Side-chain edits to a nanobody against an MCM AAA-lid domain-containing protein

Target, from a tetrapod and possibly a single domain of the protein: MSATARKRKEELAQALKKLIQSKGKTPALKYQQLFEDLRAQSDSAITKDMFDEALHALADEDYLTVTGKTVRLL

Starting nanobody: QVQLQESGGGLVQAGGSLRLSCAASGRTRIIYSMGWFRQAPGKEREFVAAIDWDGSSTKYVDSVKGRFTISRDNSKNTVYLEMNSLKPEDTAVYYCGAAGIGAWDSITPSSIFYWGQGTQVTVSS

Predicted structure:
């Protein structure tokens, strides 16, 4: 993976984290709603693959879990 | 990181049956949709079957419908592929893969986050 691609993945994961934090103390979040919200705030096209990669990054940090279409903060 | 290990492959005569297993290990915060893919010599890796995260929905390539059954046991972190009425054209290395949630609509090799090492299935005529 190139240095540019790694940086873009990190930036998207950080953007997703900030988006989730902006929702306050919501215990469970919907996958599709998060995807649409992230896409709406970005000037670039955000694909489901890119979104899934961002979710993976946050899950690897133990920030959240994903079961089906439900995202829960840890 | 998740590790996937396939088992259950082997040599079987046409008309026979095999059951493949795919055991997942390692730390995971995501319950993945899971798929089986296969690759014959000189061909691209192709989709065979998939099962969603809770097992409530399944998909199959047309050539295996009615013969193969995918299932999962989340208490054992294991996915199965029961293969019946095997044909020589089913001969391939079979791989399991963990797919991103957004990939359920279109499961392809490019949508797989983790691959197993593969298990050989050989169907003799």
């Amino acid at each position: 993976m190139s240095a540019t691609a790694r940086k873009r993945k990190e930036e998207l994961a950080q953007a997703l984290k900030k988006l989730i934090q902006s929702k306050g103390k919501t215990p469970a979040l919907k996958y599709q709603q998060l995807f649409e919200d992230l896409r709406a705030q970005s000037d670039s096209a955000i694909t489901k693959d890119m979104f899934d990669e961002a979710l993976h990054a946050l899950a690897d940090e133990d920030y959240l879990t994903v079961t089906g279409k439900t995202v829960r903060l840890l | 990181q998740v590790q996937l290990q396939e088992s259950g492959g082997g040599l079987v005569q046409a008309g026979g049956s095999l059951r493949l297993s795919c055991a997942a290990s390692g730390r995971t915060r995501i319950i993945y949709s899971m798929g089986w893919f296969r690759q014959a010599p000189g061909k691209e890796r192709e989709f065979v079957a998939a099962i969603d995260w809770d097992g409530s929905s399944t998909k199959y390539v047309d050539s295996v419908k009615g013969r193969f059954t995918i299932s999962r046991d989340n208490s054992k972190n294991t996915v199965y592929l029961e293969m019946n009425s095997l044909k020589p054209e089913d001969t391939a290395v079979y791989y399991c893969g963990a797919a991103g949630i957004g990939a359920w609509d279109s499961i392809t090799p490019s949508s797989i986050f983790y691959w197993g090492q593969g298990t050989q299935v050989t169907v003799s005529s």

Residues are numbered sequentially along each chain, not by an antibody scheme. The target site comprised an acidic helical face (Asp49, Asp52, Glu53, His56, Ala59), the nearby Tyr31, and a stretch from loop residue Asp62 through a strand (Leu64 to Thr67) to Gly68 and Lys69.

In the starting nanobody, the CDR1 loop paired its backbone with target Val66 and formed salt bridges from Arg27 and Arg29 to target Asp62. Trp53 of CDR2 covered target Thr67 and Gly68, while CDR3 lay against target Tyr31 and the helical face. Each candidate was made from the best design so far, called the template, and compared with it. Nothing was tested in the laboratory, and all structures and binding effects were computed.

(1) Aspartate in place of Ile31, alanine in place of Ser33 and serine in place of Thr108 left predicted affinity essentially unchanged. In CDR1, Asp31 kept the backbone hydrogen bonding to target Val66 and added a hydrogen bond and packing with target Thr67. The other edited positions made no lasting target contact, although the nanobody's Ile101 now reached target Lys69. The added contacts brought no net benefit, and the template was retained.

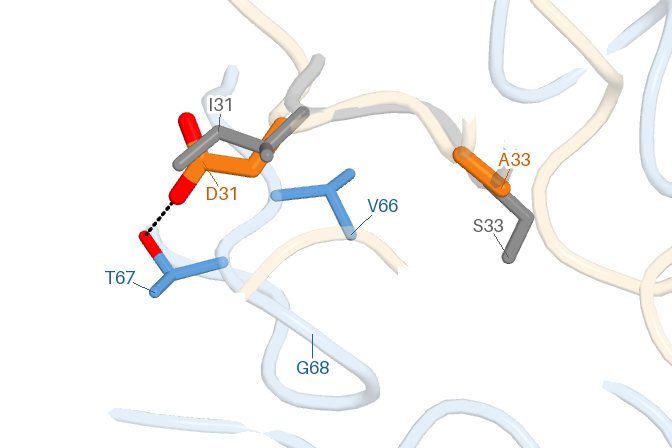
Aspartate in place of Ile31 and alanine in place of Ser33 near target Val66, Thr67 and Gly68, with old side chains gray, new ones orange and target residues blue. Here and below, any dashes link polar atoms that lie close in one sampled model; the text follows the consensus of the predictions, so the two can differ.

(2) Valine in place of Ile30, threonine in place of Gly102 and asparagine in place of Tyr114 gave a large predicted loss. No reliable binding arrangement emerged. In the template, Ile30 had rested against target His56, Ala59 and Val66, Tyr114 against His56, and the Gly102 backbone had hydrogen-bonded to target Tyr31 and Asp52. Reduced packing or crowding at the glycine could each have been responsible.

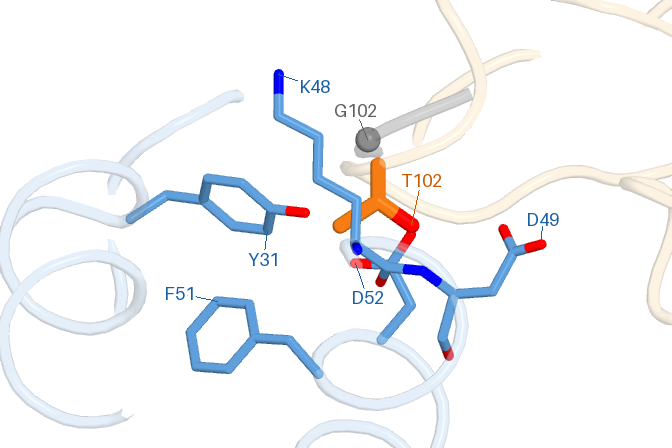
Threonine in place of Gly102, overlaid on the template's pose near target Tyr31, Lys48 and Asp52.

(3) With arginine in place of Ile31 as its only edit, the candidate was predicted to bind much more weakly. Its position on the target was uncertain. Ile31 had bonded to target Val66 only through its backbone, so the old contact did not explain the loss. Since aspartate had been tolerated, arginine's length or positive charge may have been unsuitable beside the strand.

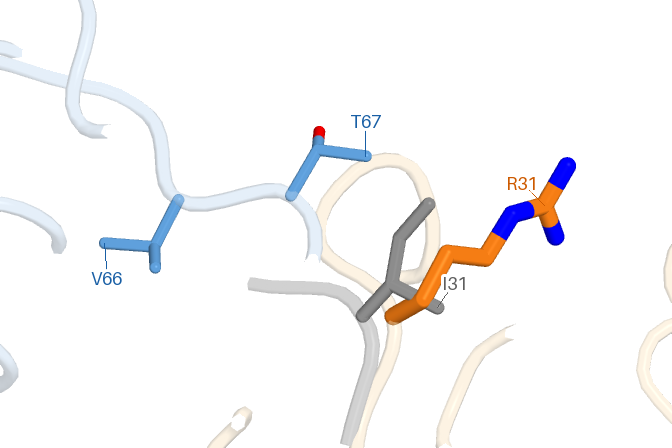
Arginine in place of Ile31, overlaid on the template's pose beside target Val66 and Thr67.

(4) Lysine in place of Arg29, serine in place of Ile101 and glutamate in place of Gly102 sharply decreased predicted affinity. The complex could not be modelled with confidence. Arg29 had lain against target Ala59, Thr65 and Leu74 while pairing with Asp62, and lysine keeps its charge but lacks its flat guanidinium group. Serine offered less surface to target Tyr31 and Val66, and glutamate may have been repelled by target Asp52.

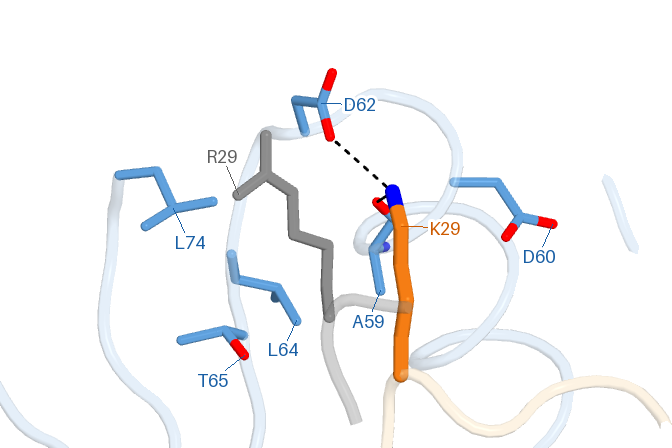
Lysine in place of Arg29 among target Ala59, Asp62, Thr65 and Leu74.

(5) Valine in place of Ile101, glycine in place of Asp105 and leucine in place of Phe113, all in CDR3, produced a predicted loss. The binding mode was left undefined. Ile101 had contacted target Tyr31 and Val66, and Phe113 had spanned target Asp52, Glu53 and His56, so smaller side chains may have fitted less closely. Asp105 had no stable target contact, but glycine there could have loosened the loop.

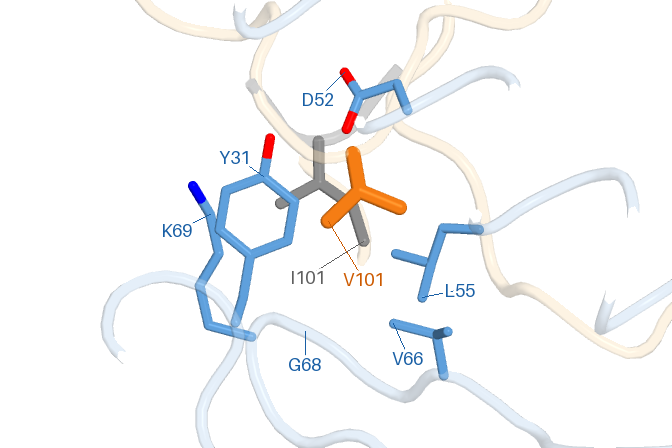
Valine in place of Ile101 near target Tyr31, Asp52, Val66 and Lys69.

(6) For leucine in place of Arg29 with valine in place of Ile101, the predicted loss was large. No dependable pose was found. Leucine could not form the salt bridge to target Asp62, a plausible cause, although the shorter side chain at position 101 may also have contributed.

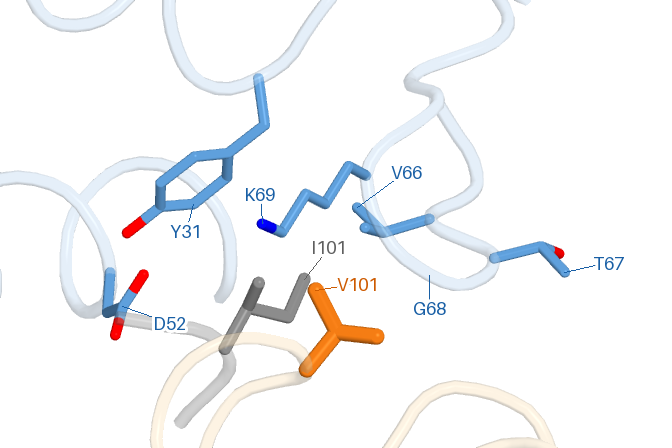
Valine in place of Ile101, overlaid on the template's pose near target Tyr31, Asp52 and Val66.

(7) Threonine in place of Ile101 increased predicted affinity. Thr101 kept the packing against target Tyr31 and the backbone hydrogen bond to Asp52, while its other packing shifted from Val66 to Lys69. Threonine is branched like isoleucine but carries a hydroxyl, which may have suited these partly polar surroundings. Serine and valine had appeared only alongside other edits and could not be compared directly. This candidate became the template.

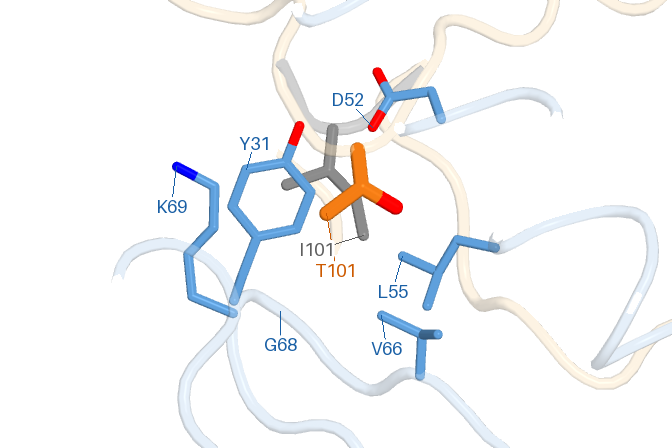
Threonine in place of Ile101 among target Tyr31, Asp52, Val66 and Lys69.

(8) The candidate with threonine in place of Trp53 and glutamine in place of Phe113 was predicted to bind far more weakly. It could not be placed reliably. The edits removed the aromatic rings that had covered target Thr67 and Gly68 at one end of the site and Asp52, Glu53 and His56 at the other. Smaller polar groups probably could not replace that broad packing.

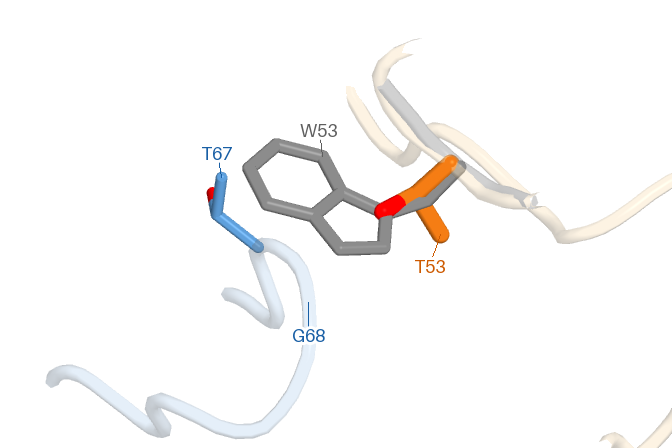
Threonine in place of Trp53, overlaid on the template's pose beside target Thr67 and Gly68.

(9) Tyrosine in place of Arg29, valine in place of Ile30 and arginine in place of Ser110 caused a steep decrease in predicted affinity. The modelled complex was unreliable. Tyrosine lacked the charge to pair with target Asp62, and valine offered less bulk to target His56, Ala59 and Val66. Ser110 had only grazed target Asp49, and any attraction of arginine to that carboxylate did not compensate.

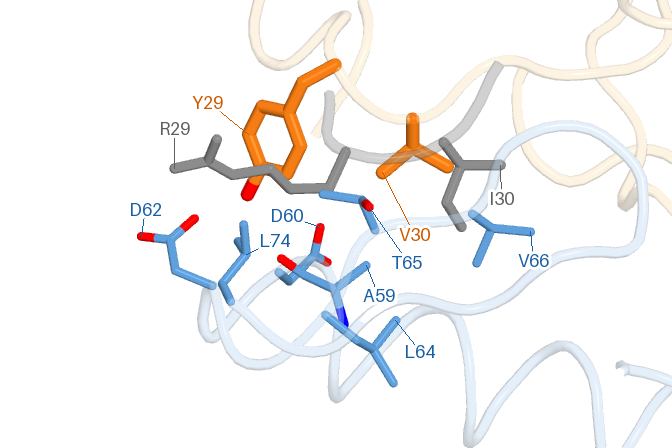
Tyrosine in place of Arg29 and valine in place of Ile30, overlaid on the template's pose near target Ala59, Asp62 and Val66.

(10) Phenylalanine in place of Arg29, arginine in place of Gly100 and phenylalanine in place of Gly102 gave a large predicted loss. No clear binding geometry resulted. The charge that had paired with target Asp62 was gone, and bulky groups replaced both glycines near target Asp52. Lost charge pairing and crowding were both plausible, but could not be separated.

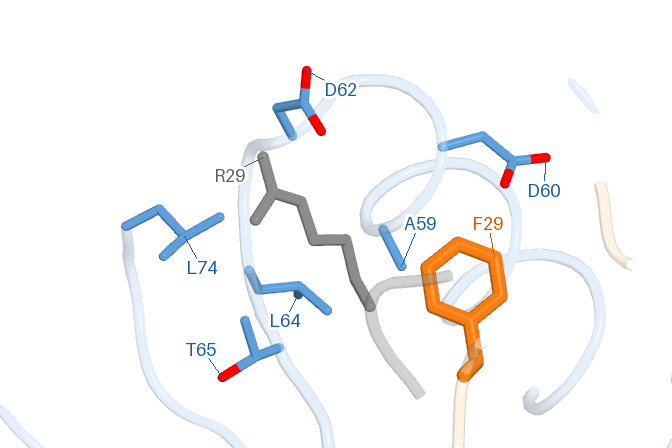
Phenylalanine in place of Arg29, overlaid on the template's pose near target Ala59, Asp62, Thr65 and Leu74.

(11) With alanine in place of Gly100 and leucine in place of Gly102, predicted affinity fell steeply. The pose was again uncertain. Gly100 had brushed target Asp52, and the Gly102 backbone had bonded to target Tyr31 and Asp52. Because only glycines were edited, the result suggested that this stretch of CDR3 needed their small size or backbone freedom.

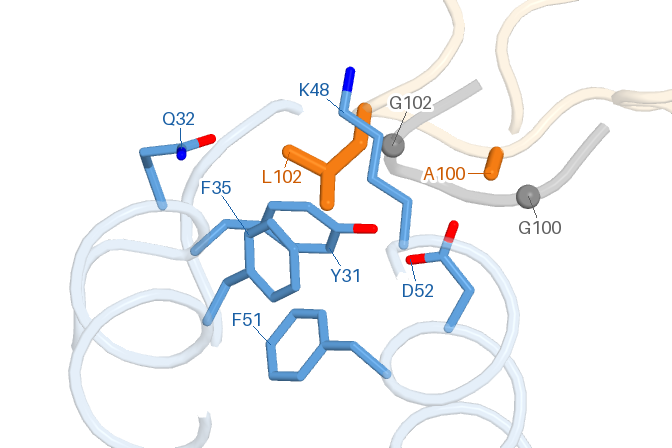
Alanine in place of Gly100 and leucine in place of Gly102 near target Tyr31, Phe35, Lys48 and Asp52.

(12) Tyrosine in place of Ser110, arginine in place of Ser111 and alanine in place of Phe113 yielded a candidate predicted to bind much more weakly. Both serines had lightly touched target Asp49. Arg111 now formed a salt bridge with it, while Tyr110 made no persistent contact. Ala113 retained only a marginal contact with target His56, and losing the ring's coverage of the helix probably outweighed the new charge pair.

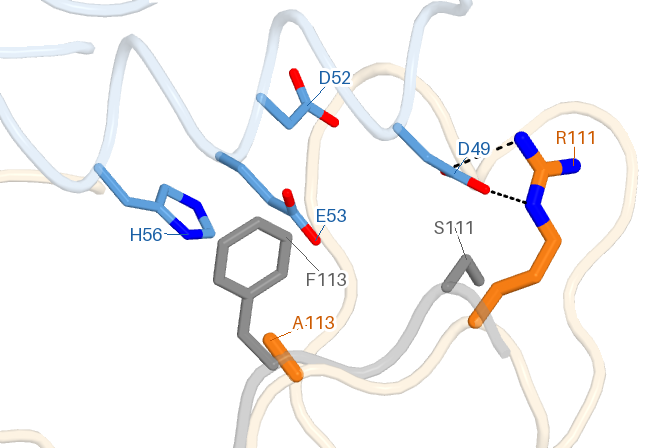
Arginine in place of Ser111 and alanine in place of Phe113 against target Asp49, Asp52, Glu53 and His56.

(13) Valine in place of Ile30 and alanine in place of Gly102 led to a large predicted loss. No trustworthy complex was obtained. Each edit changed only one carbon, trimming the side chain facing target His56, Ala59 and Val66 or adding a methyl near target Tyr31 and Asp52. At least one of these fits appeared to be very exacting.

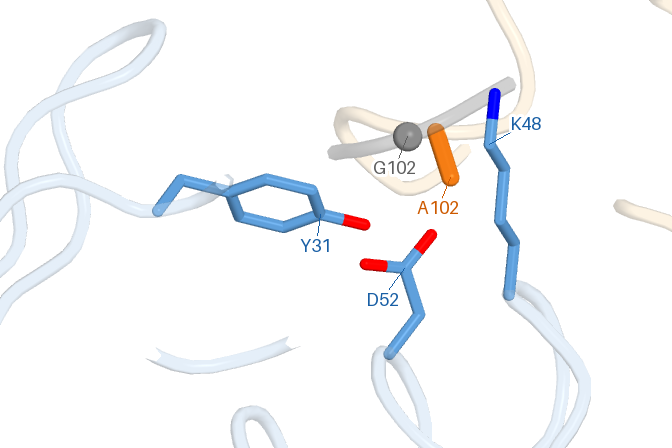
Alanine in place of Gly102 near target Tyr31, Lys48 and Asp52.

(14) Tyrosine in place of Gly100, on its own, greatly decreased predicted affinity. The nanobody's placement became doubtful. Glycine had made only slight contact with target Asp52, so its value probably lay in leaving room beside the helix or in allowing the loop's shape.

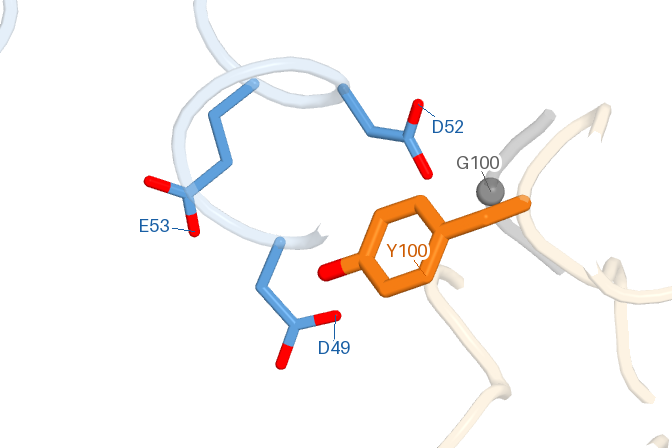
Tyrosine in place of Gly100 near target Asp49, Asp52 and Glu53.

(15) Phenylalanine in place of Tyr114 was predicted to make the nanobody bind far more weakly. In this template, the CDR3 tyrosine both lay against target His56 and hydrogen-bonded to it, whereas phenylalanine scarcely reached it. The edit removed only a hydroxyl, suggesting that the hydrogen bond also held the ring in position.

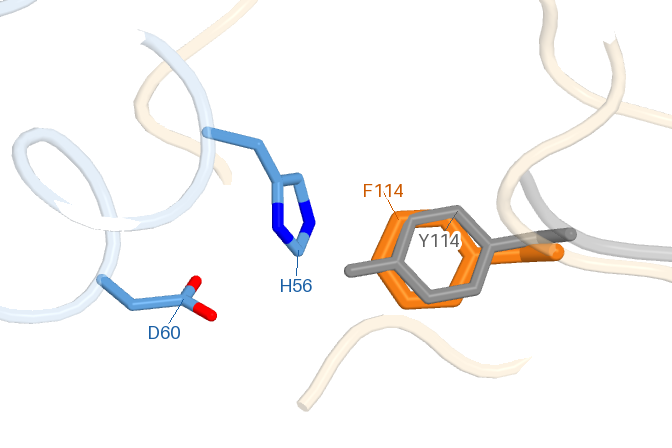
Phenylalanine in place of Tyr114 near target His56 and Asp60.

(16) Phenylalanine in place of Tyr32 and asparagine in place of Ser106 gave a predicted gain. In CDR1, Tyr32 had hydrogen-bonded to target His56 and rested against it, whereas Phe32 made only a glancing contact. Position 106 in CDR3 had no sustained target contact before or after. The contacts did not explain the gain, and neither edit could be credited alone. Both were carried into the new template.

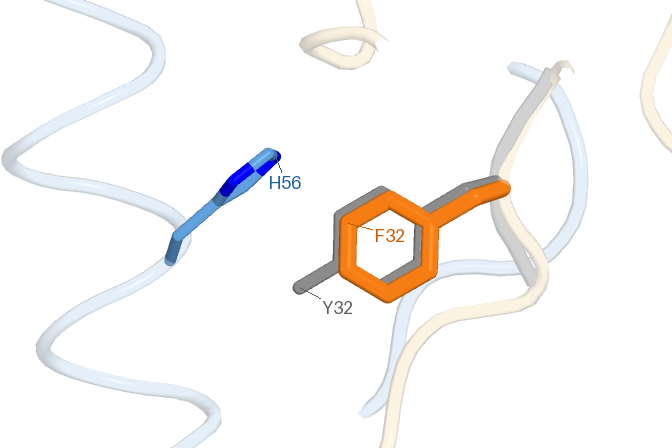
Phenylalanine in place of Tyr32 beside target His56.

(17) With valine in place of Ile31, phenylalanine in place of Ala99 and proline in place of Ile107, the candidate was predicted to bind more tightly. Val31 preserved the backbone pairing with target Val66, and the CDR3 positions 99 and 107 still made no regular target contact. Elsewhere, Phe32 settled against target His56 and Ser111 hydrogen-bonded to target Asp49. Thr101 gained a hydrogen bond to the backbone of target Gly68, while losing the previous template's hydrogen bonds to Asp52 and His56 and packing against Val66. The edits may have acted indirectly by reshaping the loops, and all were kept.

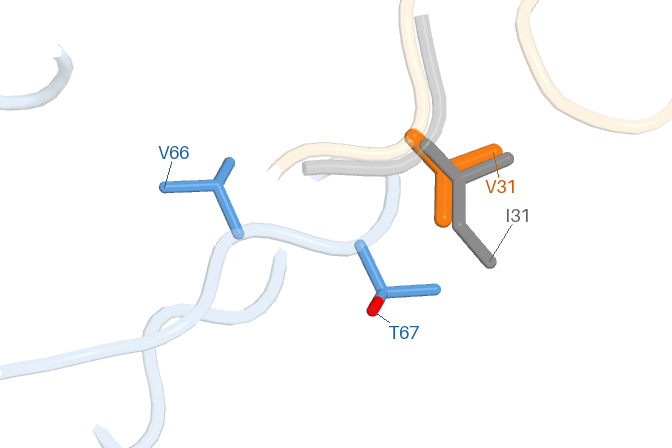
Valine in place of Ile31 beside target Val66 and Thr67.

Candidate 17 was the best design, with a confidently modelled interface and a large predicted gain over the start. It differed from the starting nanobody by Val31, Phe32, Phe99, Thr101, Asn106 and Pro107.

Final nanobody: QVQLQESGGGLVQAGGSLRLSCAASGRTRIVFSMGWFRQAPGKEREFVAAIDWDGSSTKYVDSVKGRFTISRDNSKNTVYLEMNSLKPEDTAVYYCGAFGTGAWDNPTPSSIFYWGQGTQVTVSS

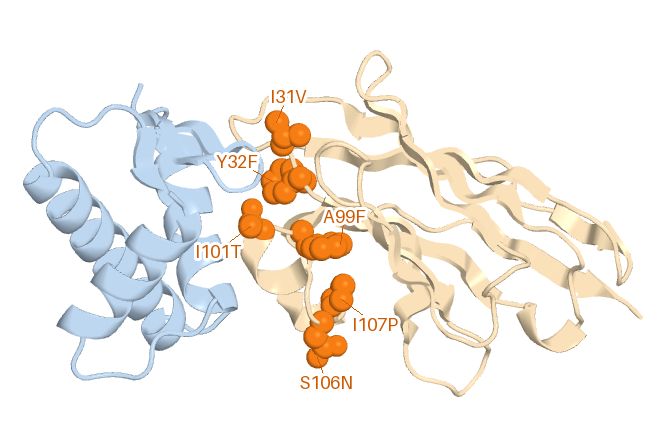
The whole final complex, with the target pale blue, the nanobody pale orange and side chains differing from the start shown as orange spheres.

Along the target strand, the predictions favored a CDR1 backbone paired with Val66, with arginines at nanobody positions 27 and 29 facing target Asp62 and isoleucine at 30 for nonpolar packing. Position 31 accepted isoleucine, valine or aspartate. Tryptophan at 53 covered target Thr67 and Gly68.

On the helical face, they favored aromatic rings around target His56: phenylalanine at nanobody positions 32 and 113, and tyrosine at 114, where the hydroxyl mattered. Near target Tyr31 and Asp52, they favored a compact Gly100, Thr101, Gly102 segment, with Ser111 reaching target Asp49.

The clearest edits to avoid, each a large predicted loss on its own, were arginine at 31, tyrosine at 100 and phenylalanine at 114. Replacing Arg29, Ile30, Trp53, Gly102 or Phe113 was also disfavored, though only in combination with other edits. A new hydrogen bond or salt bridge did not by itself ensure a predicted gain.